The target is a DUF4258 domain-containing protein from Thermodesulfobacteriota.

Target sequence: MIEEIRKKVKTGDYRLTLHAFERCVERDISPDELKEVIISGEIIESYPEDKYGPSCLIWGMTERGRILHVQCSLNPIWIITAYDPTLNPEEWDADFKRRQ

Starting nanobody binder, numbered sequentially along the chain: QVKLEESGGGLVQAGGSLRLSCAASGSIDYIKSMGWFRQAPGKEREFVADILYAFEKPYYADSVKGRFTIYRDNYKNTVYLQMNSLKPEDTAVYYCNAKLEWSRNDYWGQGTQVTVSS

Predicted complex (target, then binder):
């Protein structure tokens, strides 16, 4: 699953929702950082019955060491949102991979 | 934390209209959807409508399609429910609901009473 997502992201076969774009601007998350997280990261949650269609949450670290979560749909791939989970540390474990 | 404040409820005759408002404050940057549920006396809380911020896509319960419209004001983090052609069976307490990007739990307002007389 994640290898198919990585393949499509590497070839530009994905889109950002307007919401995701606006949130990335507000949160200072670059398109390069989104790709870094998706290509090197791992799926930490799956949402097979999401209203967006099947989607997942990807955890990853940017080249500068920033932890991000990226939610994306599957087939087609839409970036639904992205955020820095360290800004809400009470919601996550020490690695920011599991909910508390 | 997100705080939700509803307004716009009241008494209206059947066939009439009301507009509900819900203003969000607090951690509003992380809201991914807002919507409305309702609860009539002696019944379970039921879904009415919501709007997903990604795609700006509204969803409606079958019982309200064509009569109710949900929309939002991006600048005020306020969602509205325009309720037209109201029926006595629409009588309920209407609750605003918000979902955050990371949270498993929903946030709820205190509710606003809508009463539709015949």
């Amino acid at each position: 699953m994640i290898e198919e997502i990585r393949k499509k992201v590497k070839t530009g076969d994905y889109r950002l929702t307007l919401h995701a774009f606006e949130r990335c601007v507000e949160r200072d998350i670059s398109p390069d950082e989104l790709k870094e997280v998706i290509i090197s990261g791992e799926i930490i949650e799956s949402y097979p019955e999401d209203k967006y269609g099947p989607s997942c949450l990807i955890w990853g670290m940017t080249e500068r060491g920033r932890i991000l979560h990226v939610q994306c749909s599957l087939n087609p791939i839409w970036i639904i949102t992205a955020y820095d989970p360290t800004l809400n540390p009470e919601e996550w474990d020490a690695d920011f991979k599991r909910r508390q | 934390q997100v705080k939700l404040e509803e307004s716009g409820g009241g008494l209206v005759q059947a066939g009439g209209s009301l507009r509900l408002s819900c203003a969000a404050s607090g951690s509003i940057d992380y809201i991914k959807s807002m919507g409305w549920f309702r609860q009539a006396p002696g019944k379970e809380r039921e879904f009415v409508a919501d709007i997903l911020y990604a795609f700006e896509k509204p969803y409606y319960a079958d019982s309200v399609k064509g009569r109710f419209t949900i929309y939002r004001d991006n600048y005020k983090n306020t969602v509205y429910l325009q309720m037209n052609s109201l029926k006595p069976e629409d009588t309920a307490v209407y609750y605003c609901n918000a979902k955050l990007e990371w949270s498993r739990n929903d946030y709820w307002g205190q509710g606003t009473q809508v009463t539709v007389s015949s």

All structures and outcomes here come from computation, not measurement.

## Trial 1

Imagine the starting binder carrying Y30F+A54R. How would its affinity compare?

Prediction: Much lower affinity. Originally, Tyr30 in the binder's CDR1 loop rests against target Arg27, and Ala54 in CDR2 against target Thr17 and Tyr52. The variant has no reliable pose. A long, charged arginine may not fit where alanine sits, but the lost hydroxyl at position 30 could also matter.

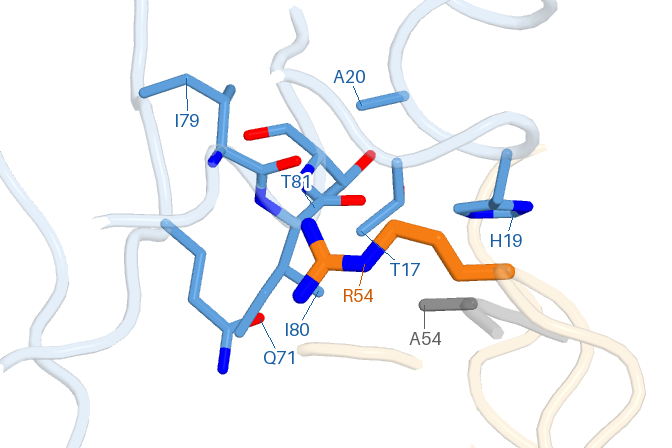
A54R laid onto the earlier pose near target Thr17, His19 and Ile80, with the old side chain gray, the new one orange and target residues blue. Throughout, dashed lines are the polar contacts of just the one model drawn; a bond that most other predictions lack is treated as absent in the text.

## Trial 2

Does Y59D increase binding, decrease it or leave it unchanged?

Prediction: Roughly unchanged. Binder Tyr59, in CDR2, lies against target Lys51 and hydrogen-bonds to its backbone. Aspartate forms a salt bridge with that lysine instead, apparently an even trade. The starting design stays.

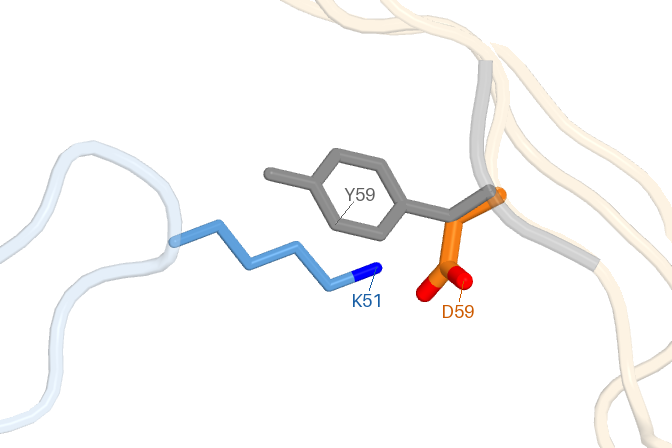
Y59D beside target Lys51.

## Trial 3

What effect does W102Y have on affinity?

Prediction: Affinity increases. At this CDR3 position, tryptophan and tyrosine both pack against target Tyr83, Asn88 and Glu91 and make a backbone hydrogen bond to target Arg99. The smaller, more polar ring may suit these partly polar surroundings, though the contacts do not explain the gain. W102Y is carried forward.

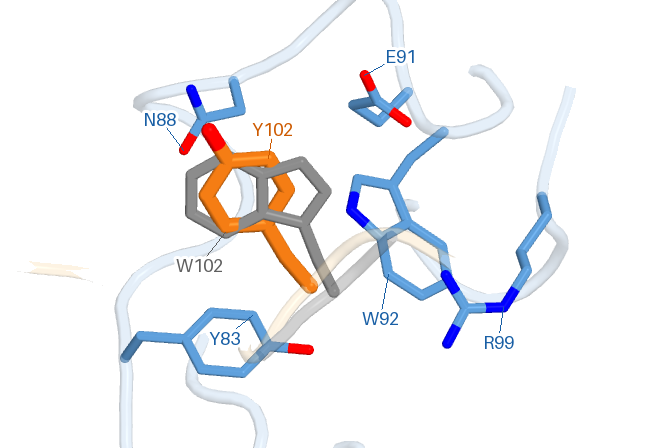
W102Y among target Tyr83, Asn88, Glu91, Trp92 and Arg99.

## Trial 4

Would one expect Y53T+Y59I to bind less well than the best design so far?

Prediction: Yes, much less well. Binder Tyr53 has been leaning on target His19, and binder Tyr59 on target Lys51. With both CDR2 rings replaced, no dependable pose emerges. Shorter, branched side chains may fail to reach these partners, but neither mutation can be blamed alone.

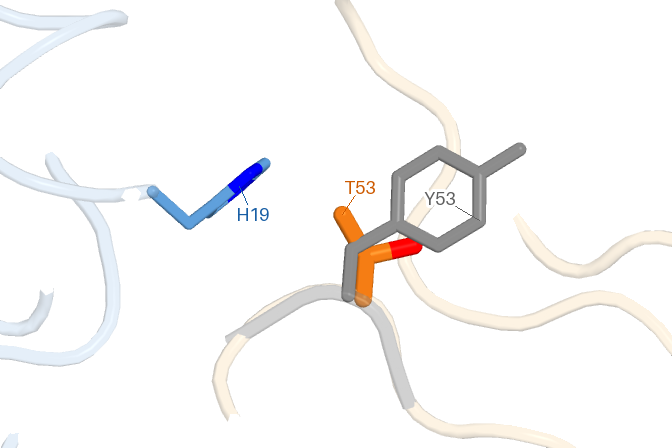
Y53T beside target His19.

## Trial 5

Suppose the best design so far acquires D50Y. How would its affinity compare?

Prediction: Much lower affinity. Binder Asp50, in CDR2, sits against target Lys51 and forms a salt bridge with it. Tyrosine removes the charge and adds bulk, and the variant cannot be placed with confidence. Losing the charge pair is a plausible cause.

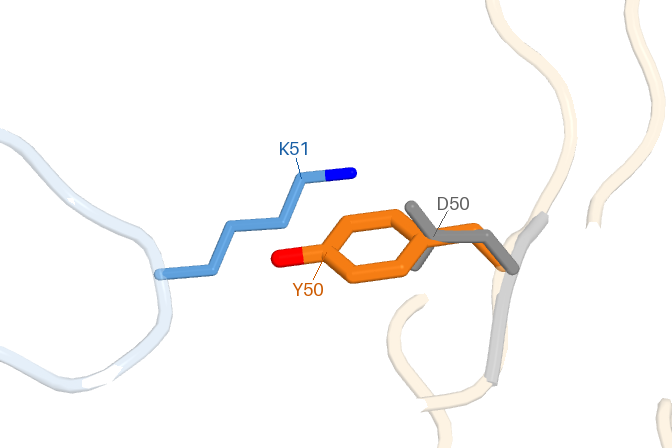
D50Y laid onto the earlier pose beside target Lys51.

## Trial 6

Is binding increased, decreased or unchanged by S33T+L52Y?

Prediction: Greatly increased. In the binder's CDR1, Ser33 has no steady contact, whereas Thr33 packs against target Tyr52. In CDR2, the new tyrosine meets that same target ring, as leucine did. Binder Asp50 and Tyr59 also settle against it, and binder Ala54 reaches target Ile80, while binder Tyr53 and Tyr59 loosen their hold on target His19 and Lys51, respectively.

An added methyl group and an aromatic ring seem to complete a snug pocket around target Tyr52. The credit cannot be divided, and both mutations are kept.

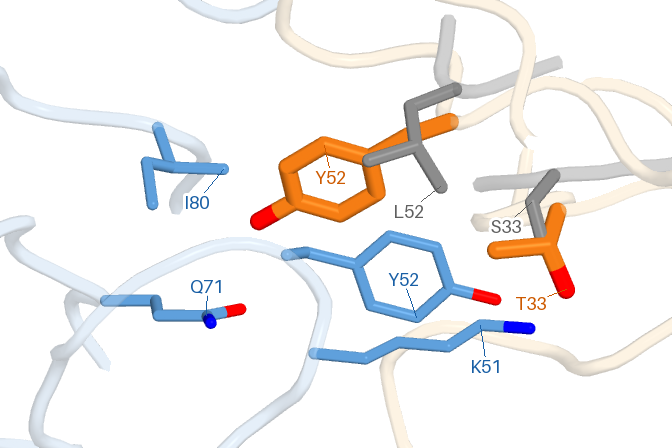
S33T+L52Y near target Lys51, Tyr52, Gln71 and Ile80.

## Trial 7

How does Y102S affect affinity?

Prediction: Affinity falls sharply. In the best design so far, binder Tyr102 lies against target Tyr83, Asn88 and Glu91, hydrogen-bonds to Asn88 and makes a backbone hydrogen bond to target Arg99. Serine keeps only the contact with Tyr83. It offers a hydroxyl too, but is probably too short to span this patch. Tyrosine stays.

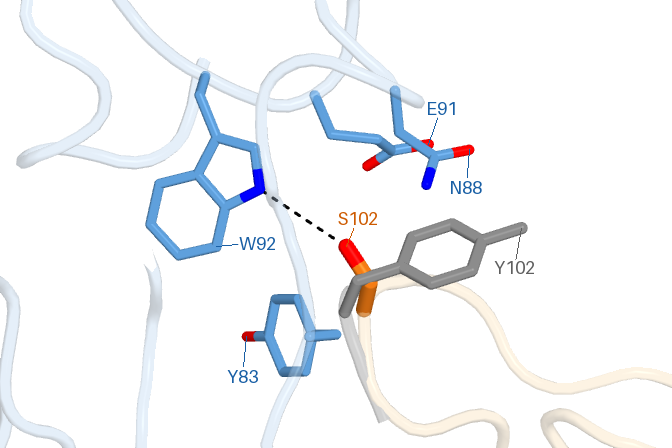
Y102S among target Tyr83, Asn88, Glu91 and Trp92.

## Trial 8

Should Y52Q+Y53E bind less well than the best design so far?

Prediction: Yes, weaker binding is anticipated. Binder Gln52 still meets target Tyr52, and binder Glu53 packs against target His19, which Tyr53 only grazed. Binder Asp50, Ala54 and Lys57 pick up contacts, but Thr33 leaves target Tyr52 and Ala54 leaves target Ile80. Flexible polar chains may shape the pocket less well than rings, although the two mutations' effects are not separated.

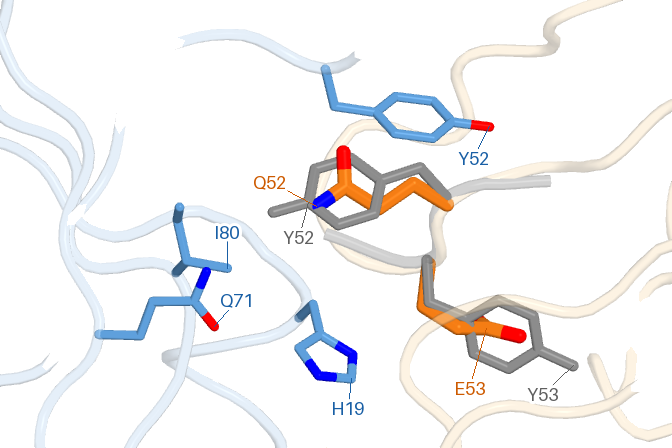
Y52Q+Y53E near target His19, Tyr52, Gln71 and Ile80.

## Trial 9

Imagine a binder differing from the best design so far only by D50S. How would its affinity compare?

Prediction: Much lower affinity. Binder Asp50 now pairs with target Lys51 while both hydrogen-bonding to and packing against target Tyr52. Serine retains just the hydrogen bond, and binder Tyr59 regains contact with Lys51. Since even a small polar replacement fares badly, the charge probably matters in its own right.

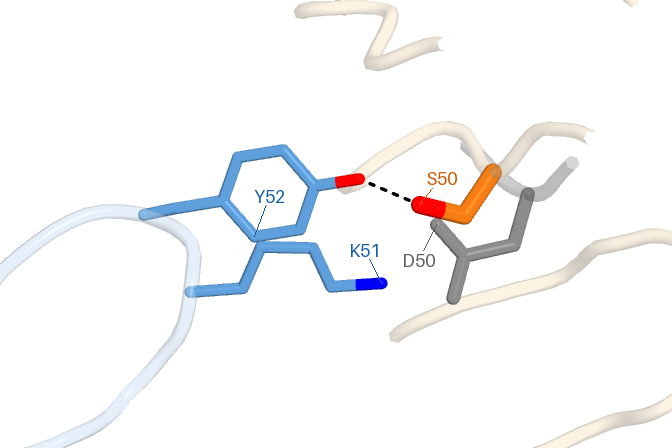
D50S beside target Lys51 and Tyr52.

## Trial 10

Does Y52W leave binding increased, decreased or unchanged?

Prediction: Greatly decreased. The binder's tryptophan reaches target Lys51 and Ile80 as well as target Tyr52, and binder Ala54 gains target His19. However, binder Thr33 and Asp50 stop packing against target Tyr52, and Ala54 loses Ile80. The larger ring appears to win its own contacts by displacing its neighbors.

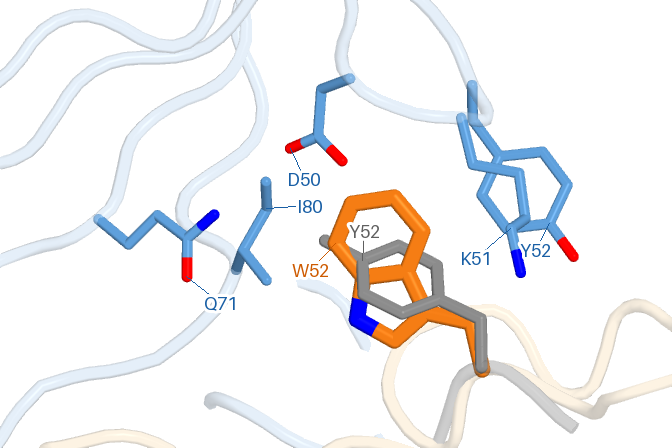
Y52W near target Asp50, Lys51, Tyr52, Gln71 and Ile80.

## Trial 11

What does Y59D do to affinity in the present best design?

Prediction: Affinity drops steeply. As in trial 2, the new aspartate forms a salt bridge with target Lys51, but the ring it replaces now rests on target Tyr52. Binder Thr33 and Asp50 also lose their packing there, and binder Tyr102 loses its hydrogen bond to target Asn88. New contacts from binder Asp50, Ala54 and Lys57 evidently do not compensate. A once neutral mutation has become costly, probably because Tyr59 has joined the pocket.

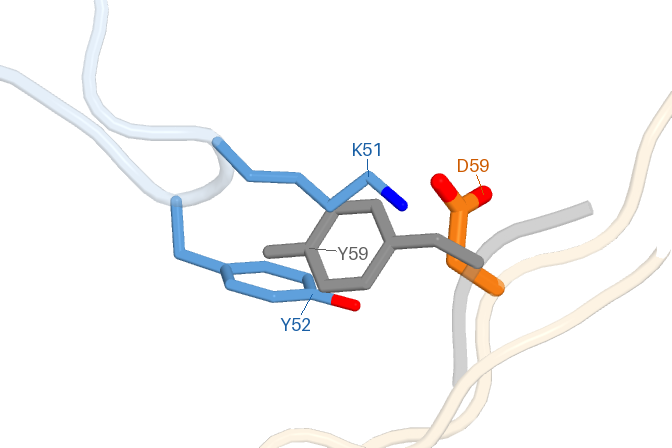
Y59D beside target Lys51 and Tyr52.

## Trial 12

Would one anticipate weaker binding with D50T?

Prediction: Yes, far weaker. Binder Asp50 engages both target Lys51 and Tyr52, whereas the threonine variant yields no trustworthy pose. Threonine is close to aspartate in size but neutral, again suggesting a need for the salt bridge.

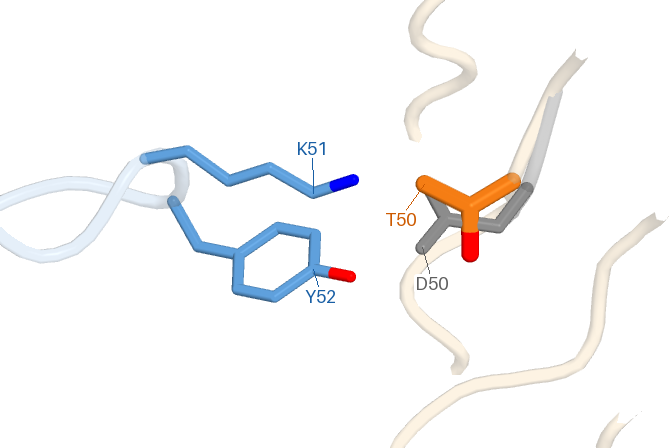
D50T laid onto the earlier pose beside target Lys51 and Tyr52.

## Trial 13

Suppose I28V+D29S is added to the best design so far. How would affinity compare?

Prediction: Higher affinity. Neither isoleucine nor valine at binder position 28 makes steady contact with the target. Next along CDR1, Asp29 holds a negative charge close to target Glu26. Serine removes that charge and preserves the backbone hydrogen bond to target Arg27. Relief of repulsion is the likely explanation, though valine may contribute indirectly. Both mutations are carried forward.

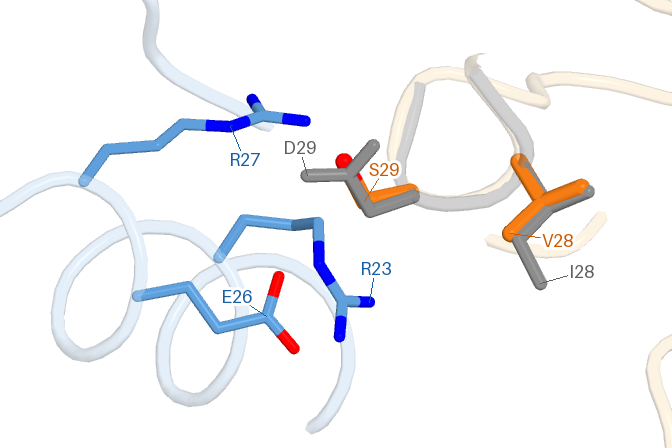
I28V+D29S near target Arg23, Glu26 and Arg27.

## Trial 14

Is the effect of S29D+S103I to increase binding, decrease it or leave it unchanged?

Prediction: Decreased. Binder Asp29 keeps the backbone bond to target Arg27 but brings negative charge back beside target Glu26. In CDR3, binder Ser103 hydrogen-bonds to target Glu91, while isoleucine can only rest against it. Either change could account for the decline, and both serines stay.

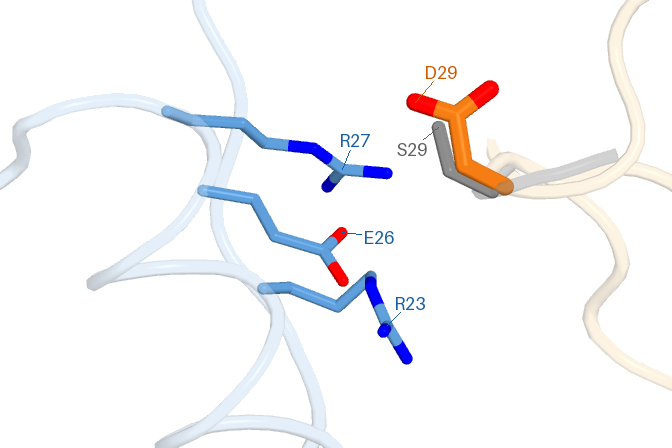
S29D near target Arg23, Glu26 and Arg27.

## Trial 15

How does affinity respond to F55L+Y102L?

Prediction: Affinity decreases greatly. Binder Phe55, in CDR2, packs against target Thr17 and Trp78; leucine merely brushes target Tyr52 and Ile80. Binder Leu102 retains target Tyr83 and Asn88, with a backbone hydrogen bond to the latter, but loses target Glu91 and Arg99. Binder Ser103 also loses its bond to Glu91, while binder Tyr52 gains one to target Gln71. Leucine seems to lack the rings' reach, at one site or both.

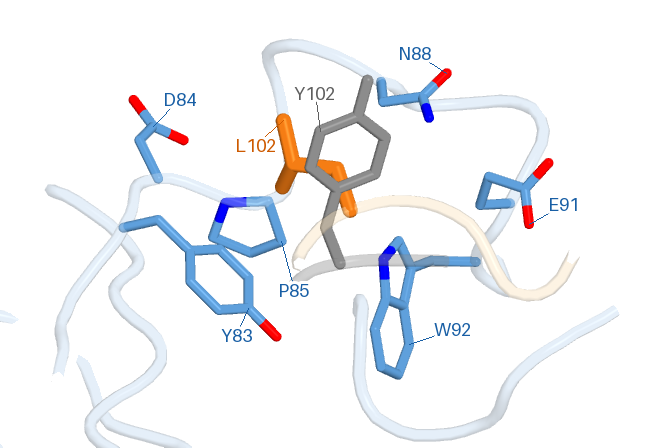
Y102L near target Tyr83, Asn88, Glu91 and Trp92.

## Trial 16

Would the T33F variant be expected to bind less well?

Prediction: Yes, weaker binding is expected. Like the binder's threonine, phenylalanine contacts target Tyr52, but binder Asp50 no longer packs against that ring. Binder Lys32, Ala54 and Phe55 gain contacts with target Gln71, His19 and Ile80, respectively. The extra bulk may shift the pocket out of its better arrangement.

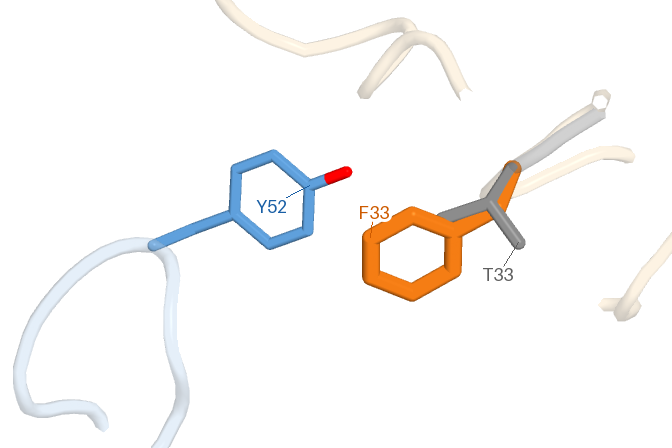
T33F beside target Tyr52.

## Trial 17

Imagine the best design so far with Y30Q+Y52N. How would its affinity compare?

Prediction: Much lower affinity. Binder Gln30 scarcely reaches target Arg27, against which tyrosine packed. Binder Asn52 still touches target Tyr52 and adds a backbone hydrogen bond, but binder Thr33 loses that partner. Binder Ala54 gains target Thr17 and His19, and binder Phe55 gains target Ile80. Losing a broad ring face at either mutated site could outweigh these additions.

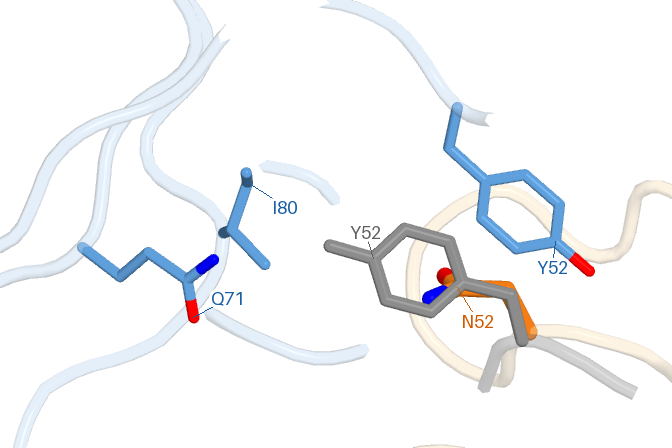
Y52N near target Tyr52, Gln71 and Ile80.

## Trial 18

Is binding increased, decreased or unchanged with D50L+Y59L?

Prediction: Greatly decreased. Binder Asp50 and Tyr59 both border target Tyr52, and Asp50 also pairs with target Lys51. With two leucines, no convincing pose is found. Hydrophobic side chains apparently cannot stand in for the charge and ring together, though their separate costs are unknown.

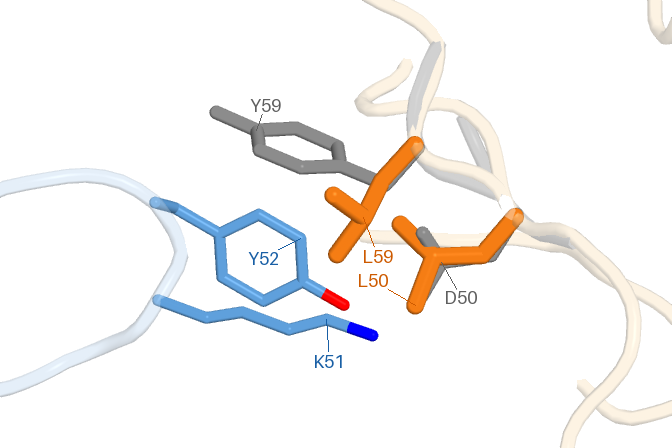
D50L+Y59L laid onto the earlier pose beside target Lys51 and Tyr52.

## What the predictions favor

The best design overall comes from trial 13 and carries I28V+D29S+S33T+L52Y+W102Y. Its modelled interface is confident, and its predicted binding is far better than that of the starting design.

Final sequence: QVKLEESGGGLVQAGGSLRLSCAASGSVSYIKTMGWFRQAPGKEREFVADIYYAFEKPYYADSVKGRFTIYRDNYKNTVYLQMNSLKPEDTAVYYCNAKLEYSRNDYWGQGTQVTVSS

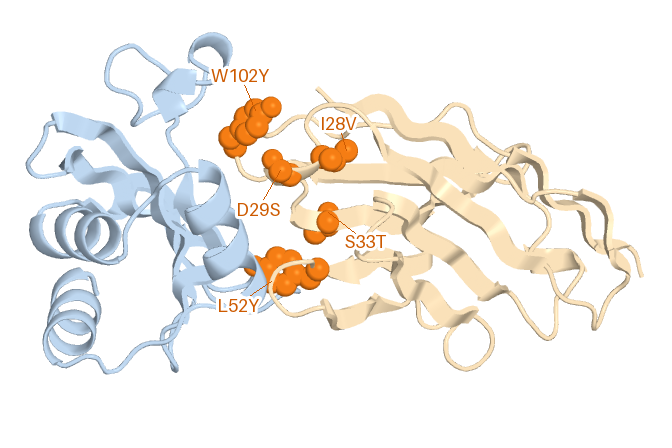
The whole final complex, with the target pale blue, the binder pale orange and side chains that differ from the start as orange spheres.

The predictions favor a closely fitted pocket around target Tyr52, built from binder Thr33, Asp50, Tyr52 and Tyr59. Position 50 is best left as aspartate, paired with target Lys51, since every neutral replacement tried fares far worse. Positions 52 and 59 suit tyrosine, and position 33 a small side chain.

A second patch, at target Tyr83, Asn88 and Glu91, favors an aromatic ring at binder position 102, with tyrosine ahead of tryptophan. Beside it, binder Ser103 supplies a hydrogen bond to Glu91. Near target Glu26, a neutral residue at binder position 29 appears preferable.

Binder Tyr30, Tyr53, Ala54 and Phe55 cover target Arg27, His19, Ile80 and the Thr17 and Trp78 pair, respectively. They are sensible to keep, though each is mutated only alongside another residue. Binder Glu101 hydrogen-bonds to target His19 and Thr81 and pairs with Arg27, while binder Arg104 pairs with target Glu45 but lies near the like charge of Arg99. Neither is tested.

The predictions argue against neutralizing binder position 50, enlarging positions 33 or 52 beyond threonine and tyrosine, placing an acid near target Glu26, and trading well-seated rings for smaller side chains. Above all, they disfavor new contacts that come at the expense of the pocket around target Tyr52.